# Reading an antibody interface with SpoVS, substitution by substitution

The surface covered here belongs to stage V sporulation protein SpoVS, from Bacillota. It comprises the protein's N-terminal tail, the strand that follows, and a neighbouring helix with polar, charged and aromatic side chains. The binder is an antibody Fv, whose chains are labelled VH and VL.

Target sequence: MSIQVLKVSGNSNINAVADTINKYVDEYGIVHIDAIGVKATYMTVKALIQAVEYLVSKGYRFNLRPYYVKVNTAGNDIQPISKTAIRWTLIAKGK

Starting binder: VH: QVQLVQSGAEVKKPGASVKVSCKASGYTFTDYSIHWVRQAPGQGLEWMGYIKPNNGNTKYNEKFKGKATMTSDTSASTAYMELSSLRSDDTAVYYCARAAKSKMAFAYWGQGTTVTVSS VL: DIVMTQSPSTLSASVGDRVTITCKASQSVLYLVAWYQQKPGKAPKLLISDASNLQSGVPSRFSGSGSGTEFTLTISSLQPDDFATYFCQQYHSTTDTFGQGTKLEIK

A model of the two together, with the target as the first chain:
Amino acid sequence: MSIQVLKVSGNSNINAVADTINKYVDEYGIVHIDAIGVKATYMTVKALIQAVEYLVSKGYRFNLRPYYVKVNTAGNDIQPISKTAIRWTLIAKGK
Amino acid sequence: QVQLVQSGAEVKKPGASVKVSCKASGYTFTDYSIHWVRQAPGQGLEWMGYIKPNNGNTKYNEKFKGKATMTSDTSASTAYMELSSLRSDDTAVYYCARAAKSKMAFAYWGQGTTVTVSS
Amino acid sequence: DIVMTQSPSTLSASVGDRVTITCKASQSVLYLVAWYQQKPGKAPKLLISDASNLQSGVPSRFSGSGSGTEFTLTISSLQPDDFATYFCQQYHSTTDTFGQGTKLEIK
Repeated sequence: MSIQVLKVSGNSNINAVADTINKYVDEYGIVHIDAIGVKATYMTVKALIQAVEYLVSKGYRFNLRPYYVKVNTAGNDIQPISKTAIRWTLIAKGK
Repeated sequence: QVQLVQSGAEVKKPGASVKVSCKASGYTFTDYSIHWVRQAPGQGLEWMGYIKPNNGNTKYNEKFKGKATMTSDTSASTAYMELSSLRSDDTAVYYCARAAKSKMAFAYWGQGTTVTVSS
Repeated sequence: DIVMTQSPSTLSASVGDRVTITCKASQSVLYLVAWYQQKPGKAPKLLISDASNLQSGVPSRFSGSGSGTEFTLTISSLQPDDFATYFCQQYHSTTDTFGQGTKLEIK
């Protein structure tokens, strides 16, 4: 199963993030959402609340698991910089 | 290596239908949607929709509902798009495409199928 | 639908020039923009994903930037092989949309 990854920044629009989560769930039934740092994490939690409320209203069953992952970001060196992100994996099953 | 190979060019009269195929190889066919994109002569690209081979579910651009029907055959690793009630303005190149790994951008494209509708 | 507006529609430039093509979204699409190169008779080729991620095998003279509503594709030193039409695409909404294209002509 291909799992798409959505990256959230501290400057992300909460409603736009929630809409993108819904797109990924509609197409694949699963999405990874990654956030680095306090502001991005806060925005992600707010967006996930909206996305989950939407899923509940449609009668979907879902599983949401946060965990740490190492991700590569753009660096100034030959090698990319590895940082720790919080990843949420959202799995939604329709009826 | 991922490949999408499409069926050959078609010339049709108005009112006919055409079915374009897109055979996938080099990956697990049911892991990715197959998207369809059209390009009228001298024009830009228009997204038409996708099919999910794992369950047959489709999503259509509203513009193409009733015109396009997307199906797939998982045993043949092949997606299909049928265009019905052809008009001259359905003349275009039709591409199938697949998303990149972990991103929704289209990393893989078929070579395109030219459909010409003329009286 | 989210409208993606490219500028300019046609661009004439010389080998060695720095070229910038702009794409503007009618509403925020986060960073979810791709750039494609298309040569006559060929399928589009993905150059940039997620606004700034260069695809494997694409020359490093290509770069992308932007977020929200404004995005740019830059070719730092134009080469003869870069003669093509360029398209941006947003994949934020459930209906993907492409810009109308920018034809890059080499003087």

All structures and effects on binding below are computed predictions, plausible perhaps, but never measured. Residues are numbered sequentially along each chain, without an antibody numbering scheme. Each round alters the incumbent, the best design so far, and is judged against it.

## Round 1: VL Y31→I

The VL Y31→I variant is predicted to be a far weaker binder than the incumbent. In CDR-L1, the tyrosine rests against target strand residues L6 and K7 and hydrogen-bonds to the K7 backbone. Isoleucine is shorter and has no hydroxyl, which may explain the loss, although the variant cannot be placed reliably on the target.

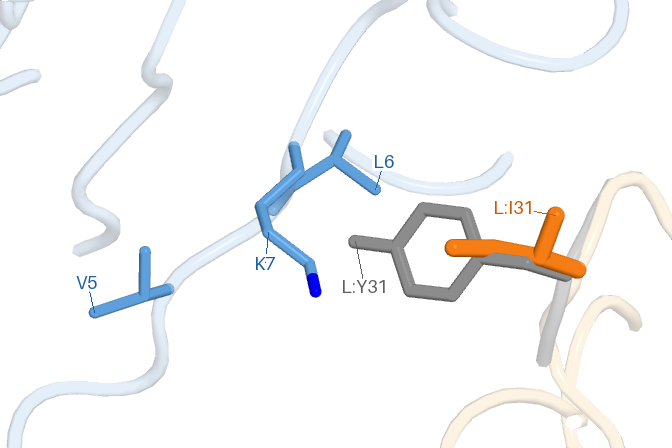
VL Y31→I overlaid on the earlier pose, with the old side chain gray, the new one orange, and target V5, L6 and K7 blue. In every panel, a dashed line is a polar contact in that particular model; the discussion ignores those that don't recur across predictions.

## Round 2: VL Y31→F

Against the incumbent, VL Y31→F is predicted to leave a much poorer binder. Phenylalanine keeps the ring and removes only the hydroxyl, yet again no dependable pose emerges. Together, the two substitutions suggest that hydrophobic bulk is insufficient here and that the hydrogen bond to target K7 matters. The tyrosine stays.

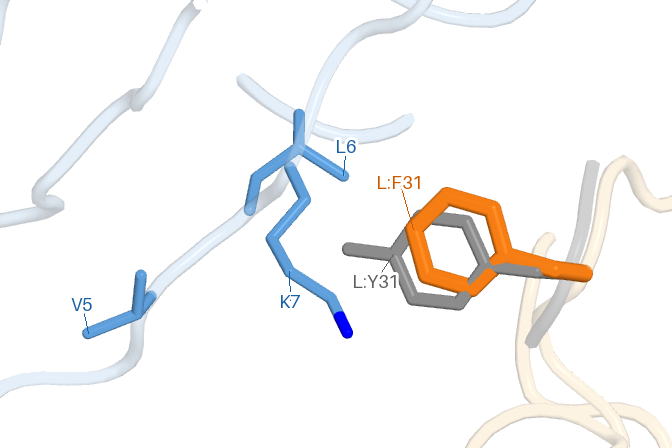
VL Y31→F overlaid on the earlier pose, beside target V5, L6 and K7.

## Round 3: VH S102→H + VL S93→W

Under VH S102→H + VL S93→W, interaction with the target is expected to be strongly disfavoured. Both serines hydrogen-bond through their backbones, VH S102 in CDR-H3 to the target V5 backbone and VL S93 in CDR-L3 to target K23. Larger side chains may crowd these close approaches, but the variant's placement is uncertain and neither substitution is tested alone. Both are dropped.

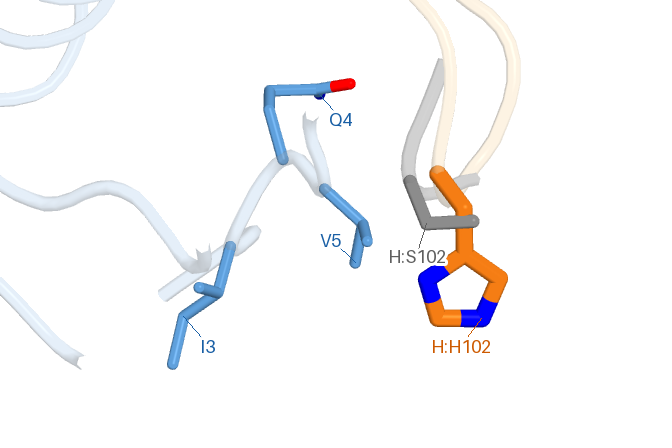
VH S102→H overlaid on the earlier pose, near target I3, Q4 and V5.

## Round 4: VH S33→G + VH N54→S

If VH S33→G + VH N54→S is made, the binder is predicted to bind far worse. VH S33 in CDR-H1 touches and hydrogen-bonds to target E27, while VH N54 in CDR-H2 only grazes target M1. Glycine removes the serine side chain and may loosen the loop. With no trustworthy pose and two changes at once, the cause remains open. The starting design is still the incumbent.

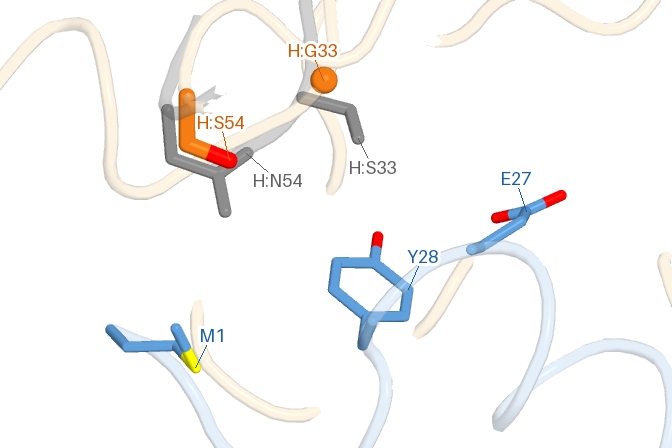
VH S33→G + VH N54→S, with target M1, E27 and Y28.

## Round 5: VH S33→P + VL T94→S

Applied to this binder, VH S33→P + VL T94→S is predicted to benefit binding. Proline gives up the serine's hydrogen bond but lies against both target E27 and Y28. In CDR-L3, VL S94 only brushes target K23, which threonine contacted more fully. Elsewhere, the VH A100 backbone gains a hydrogen bond to target Q4, and VH K52 loses its bond to the target E27 backbone.

Proline's compact ring may add packing and steady the loop, though the credit cannot be divided between the substitutions. Both are carried forward.

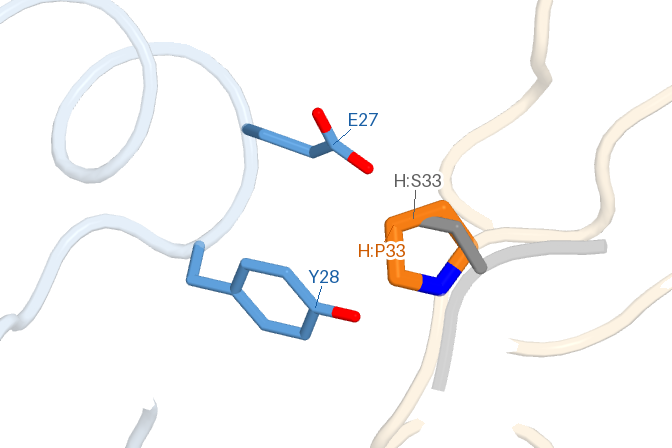
VH S33→P beside target E27 and Y28.

## Round 6: VH P33→L

With VH P33→L, computed binding comes out weaker than for the incumbent. Leucine still contacts target E27 and Y28, and VH D31 gains a backbone hydrogen bond with target S2. However, the bonds from VH H35 to target E27 and from VH A100 to target Q4 disappear. The larger residue probably disturbs its neighbours while preserving its own contacts, so proline stays.

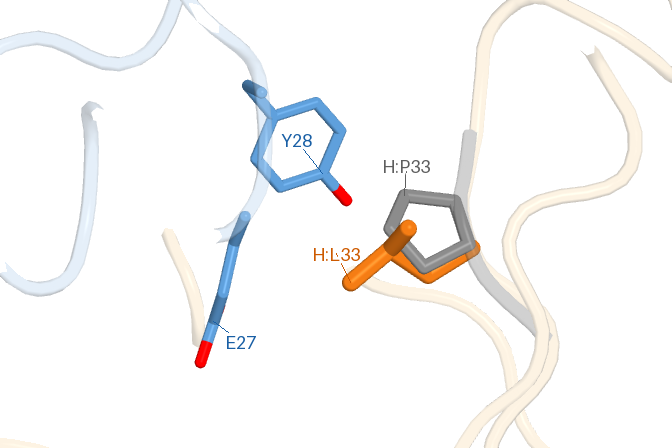
VH P33→L beside target E27 and Y28.

## Round 7: VL H92→A

The VL H92→A variant is modelled as a stronger binder than the incumbent. This CDR-L3 histidine leans on target A16 and hydrogen-bonds to target T20; alanine bonds to T20 through its backbone. In CDR-L1, VL S28 now reaches target N13 and VL L30 reaches target S12.

In exchange, the backbone bonds of VH A100 to target Q4 and VH S102 to target V5 are lost, as is the contact of VL L32 with target L6. A smaller side chain plausibly lets VL settle toward the loop preceding the target helix. Alanine joins the incumbent.

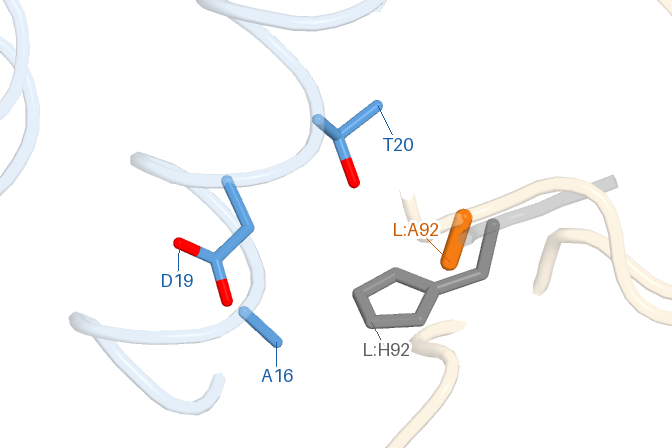
VL H92→A, with target A16, D19 and T20.

## Round 8: VH M104→Y

Against the incumbent, VH M104→Y is predicted to yield a better binder. The CDR-H3 methionine touches target Q4, K23, Y24, E27 and Y28. Tyrosine keeps only Q4, Y24 and Y28, while the VL Y91 backbone gains a hydrogen bond to target Y24. A rigid ring with a polar tip may suit this patch of tyrosines and glutamine better than a flexible chain with wider reach. The substitution is kept.

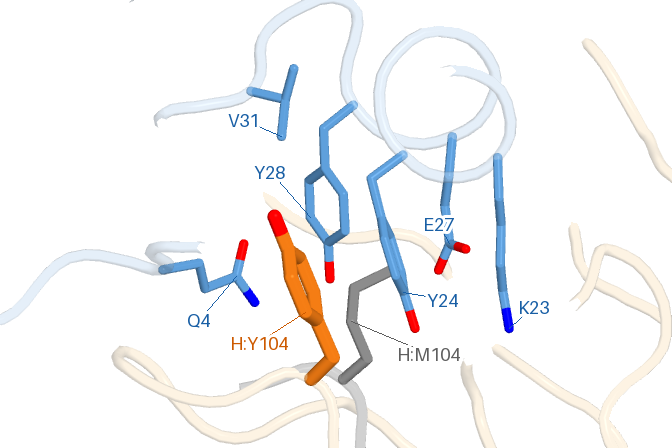
VH M104→Y among target Q4, K23, Y24, E27, Y28 and V31.

## Round 9: VH Y104→T

Under VH Y104→T, interaction with the target is predicted to be disfavoured. Threonine still meets target Q4 and Y24 but no longer touches Y28, and the bond from VL Y91 to target Y24 is lost. It seems too short to fill the site, and the incumbent stands.

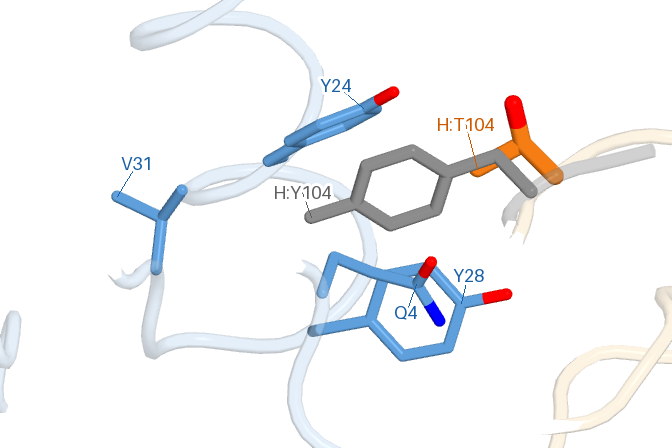
VH Y104→T, with target Q4, Y24, Y28 and V31.

## Round 10: VL L32→W + VL Y91→I

If VL L32→W + VL Y91→I is made, the binder is expected to bind much worse. VL L32 contacts target T20, and tryptophan extends that to Q4 and L6. VL I91 retains the tyrosine's backbone bonds to target K23 and Y24. Yet the binder shifts, separating VL S28 from target N13 and VL Y31 from target L6. Tryptophan could be acting as a wedge, or the missing tyrosine ring could have supported the loops. Neither change is kept.

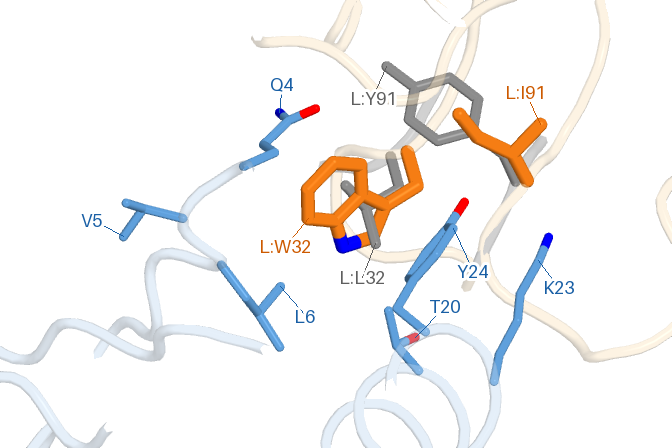
VL L32→W + VL Y91→I, with target Q4, V5, L6, T20, K23 and Y24.

## Round 11: VL L30→Y

Applied to the incumbent, VL L30→Y is predicted to be highly detrimental to binding. Leucine nestles against target S12, A16 and V17. Tyrosine instead touches target I3, H32, Y67 and R87, hydrogen-bonding to R87, with the binder in a different pose. These contacts replace the original fit, probably because the ring is too large for the leucine's site. Leucine stays.

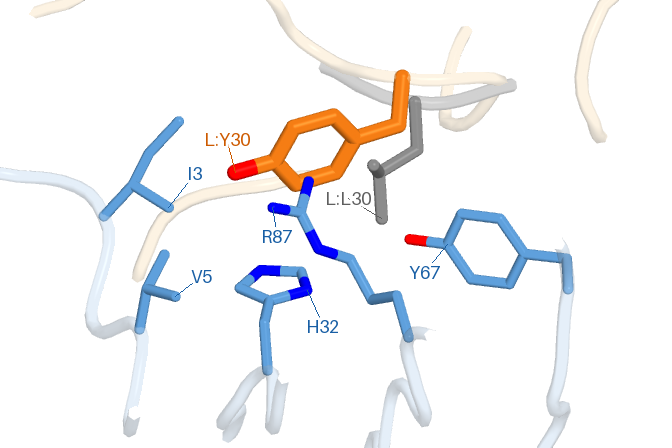
VL L30→Y, with the old binder overlaid on the new pose near target I3, V5, H32, Y67 and R87.

## Round 12: VH Y104→F

With VH Y104→F, predicted binding comes out weaker than for the incumbent. Phenylalanine keeps the contacts with target Q4 and Y24 but loses Y28. Only the hydroxyl has been removed, so its extra reach or polarity appears useful, even though no hydrogen bond from it is seen. Tyrosine is retained.

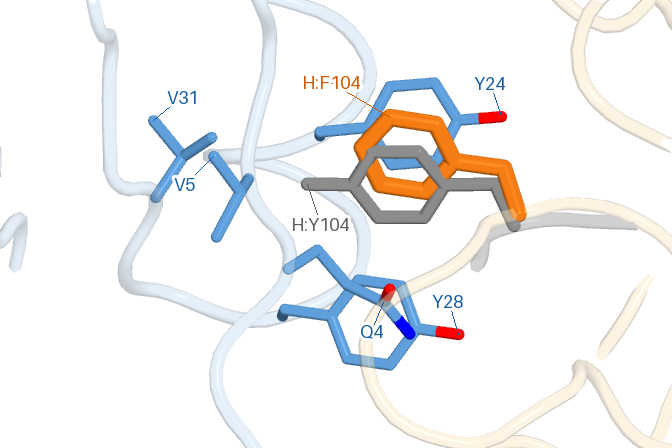
VH Y104→F, with target Q4, V5, Y24, Y28 and V31.

## Round 13: VH S102→T

The VH S102→T variant is about the same as the incumbent in predicted binding. Serine at this stage rests on target S2, whereas threonine rests on target I3. VH K101 gains packing and a backbone hydrogen bond with target I3, while VH K103 loses its backbone bond to target Q4. The gains and losses apparently cancel, and serine stays.

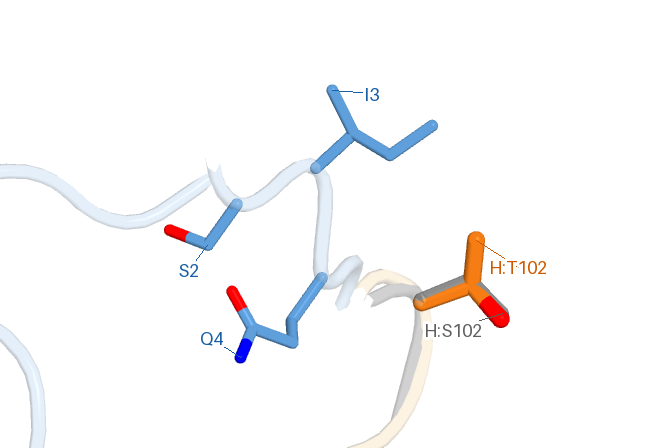
VH S102→T beside target S2, I3 and Q4.

## Round 14: VH Y104→I + VL D96→W

Against the incumbent, VH Y104→I + VL D96→W is predicted to leave a far poorer binder. The pair removes both the ring lying against target Q4, Y24 and Y28 and the salt bridge from VL D96, in CDR-L3, to target K23. Replacing a lysine's charge partner with a bulky neutral group is likely costly, but no reliable pose emerges and the two effects cannot be separated. Both are discarded.

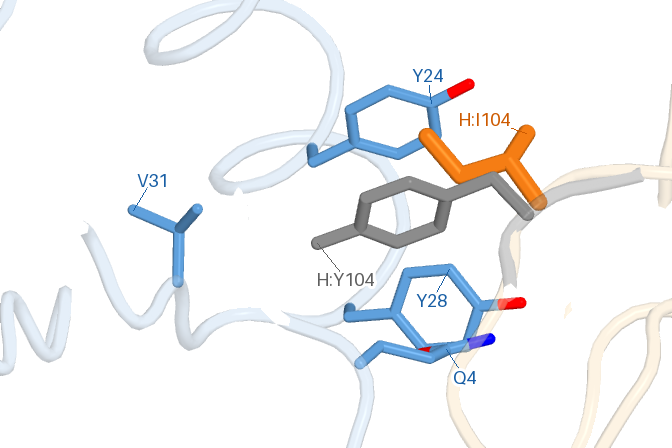
VH Y104→I overlaid on the earlier pose, with target Q4, Y24, Y28 and V31.

## Round 15: VH Y104→L

Under VH Y104→L, interaction with the target is computed to be disfavoured. Leucine touches target Q4, Y24 and Y28, as tyrosine does, and adds K23. However, the hydrogen bonds from VH H35 to target E27 and from VL Y91 to target Y24 are lost. Reaching Y28 is evidently not enough; tyrosine may be better shaped to fill the site while preserving nearby bonds. The incumbent is unchanged.

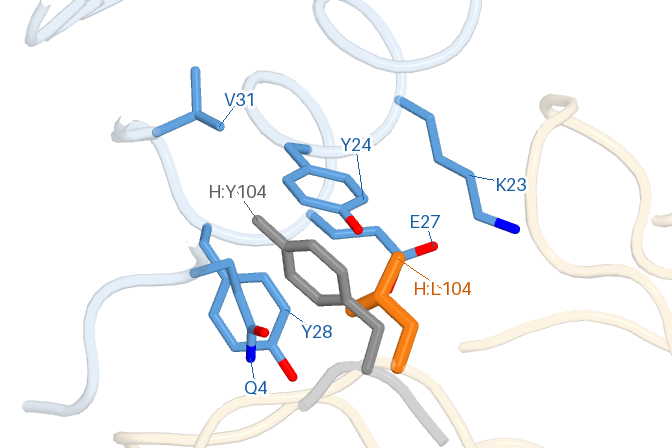
VH Y104→L among target Q4, K23, Y24, E27, Y28 and V31.

## The resulting design

The best design in the series is the round 8 variant, carrying VH S33→P + VH M104→Y + VL H92→A + VL T94→S. It is predicted to bind far better than the start, and its interface is modelled with confidence.

Final binder: VH: QVQLVQSGAEVKKPGASVKVSCKASGYTFTDYPIHWVRQAPGQGLEWMGYIKPNNGNTKYNEKFKGKATMTSDTSASTAYMELSSLRSDDTAVYYCARAAKSKYAFAYWGQGTTVTVSS VL: DIVMTQSPSTLSASVGDRVTITCKASQSVLYLVAWYQQKPGKAPKLLISDASNLQSGVPSRFSGSGSGTEFTLTISSLQPDDFATYFCQQYASSTDTFGQGTKLEIK

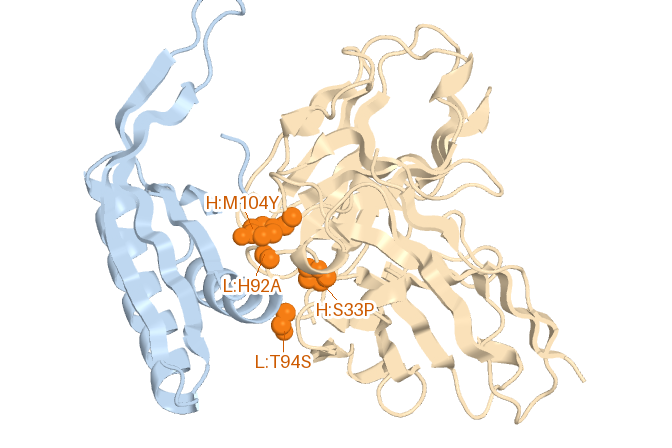
The whole final complex, with the target pale blue, the binder pale orange, and side chains that differ from the start as orange spheres.

## What SpoVS wants from a binder

Around target Y24, E27 and Y28 on the helix, the predictions favour tyrosine at VH 104 over methionine, phenylalanine, leucine or threonine. They prefer compact proline to leucine at VH 33, with VH H35, Y50 and K52 also engaging target E27. Target K23 is held by the acidic VL D96 and the backbones of VL Y91 and S93, while a small alanine is preferred to histidine at VL 92, beside target T20.

Along the target strand, the predictions favour tyrosine at VL 31, hydroxyl included. Leucine suits VL 30 against target S12, A16 and V17, and VH 102 accepts serine or threonine beside the target's tail.

The changes to avoid, on these predictions, are removing the hydroxyl at VL 31 or VH 104 and enlarging VL 30 to tyrosine. Tryptophan at VL 32, 93 or 96, histidine at VH 102, isoleucine at VL 91 and glycine at VH 33 also warrant caution, although each fares badly only as part of a pair and is never tested alone.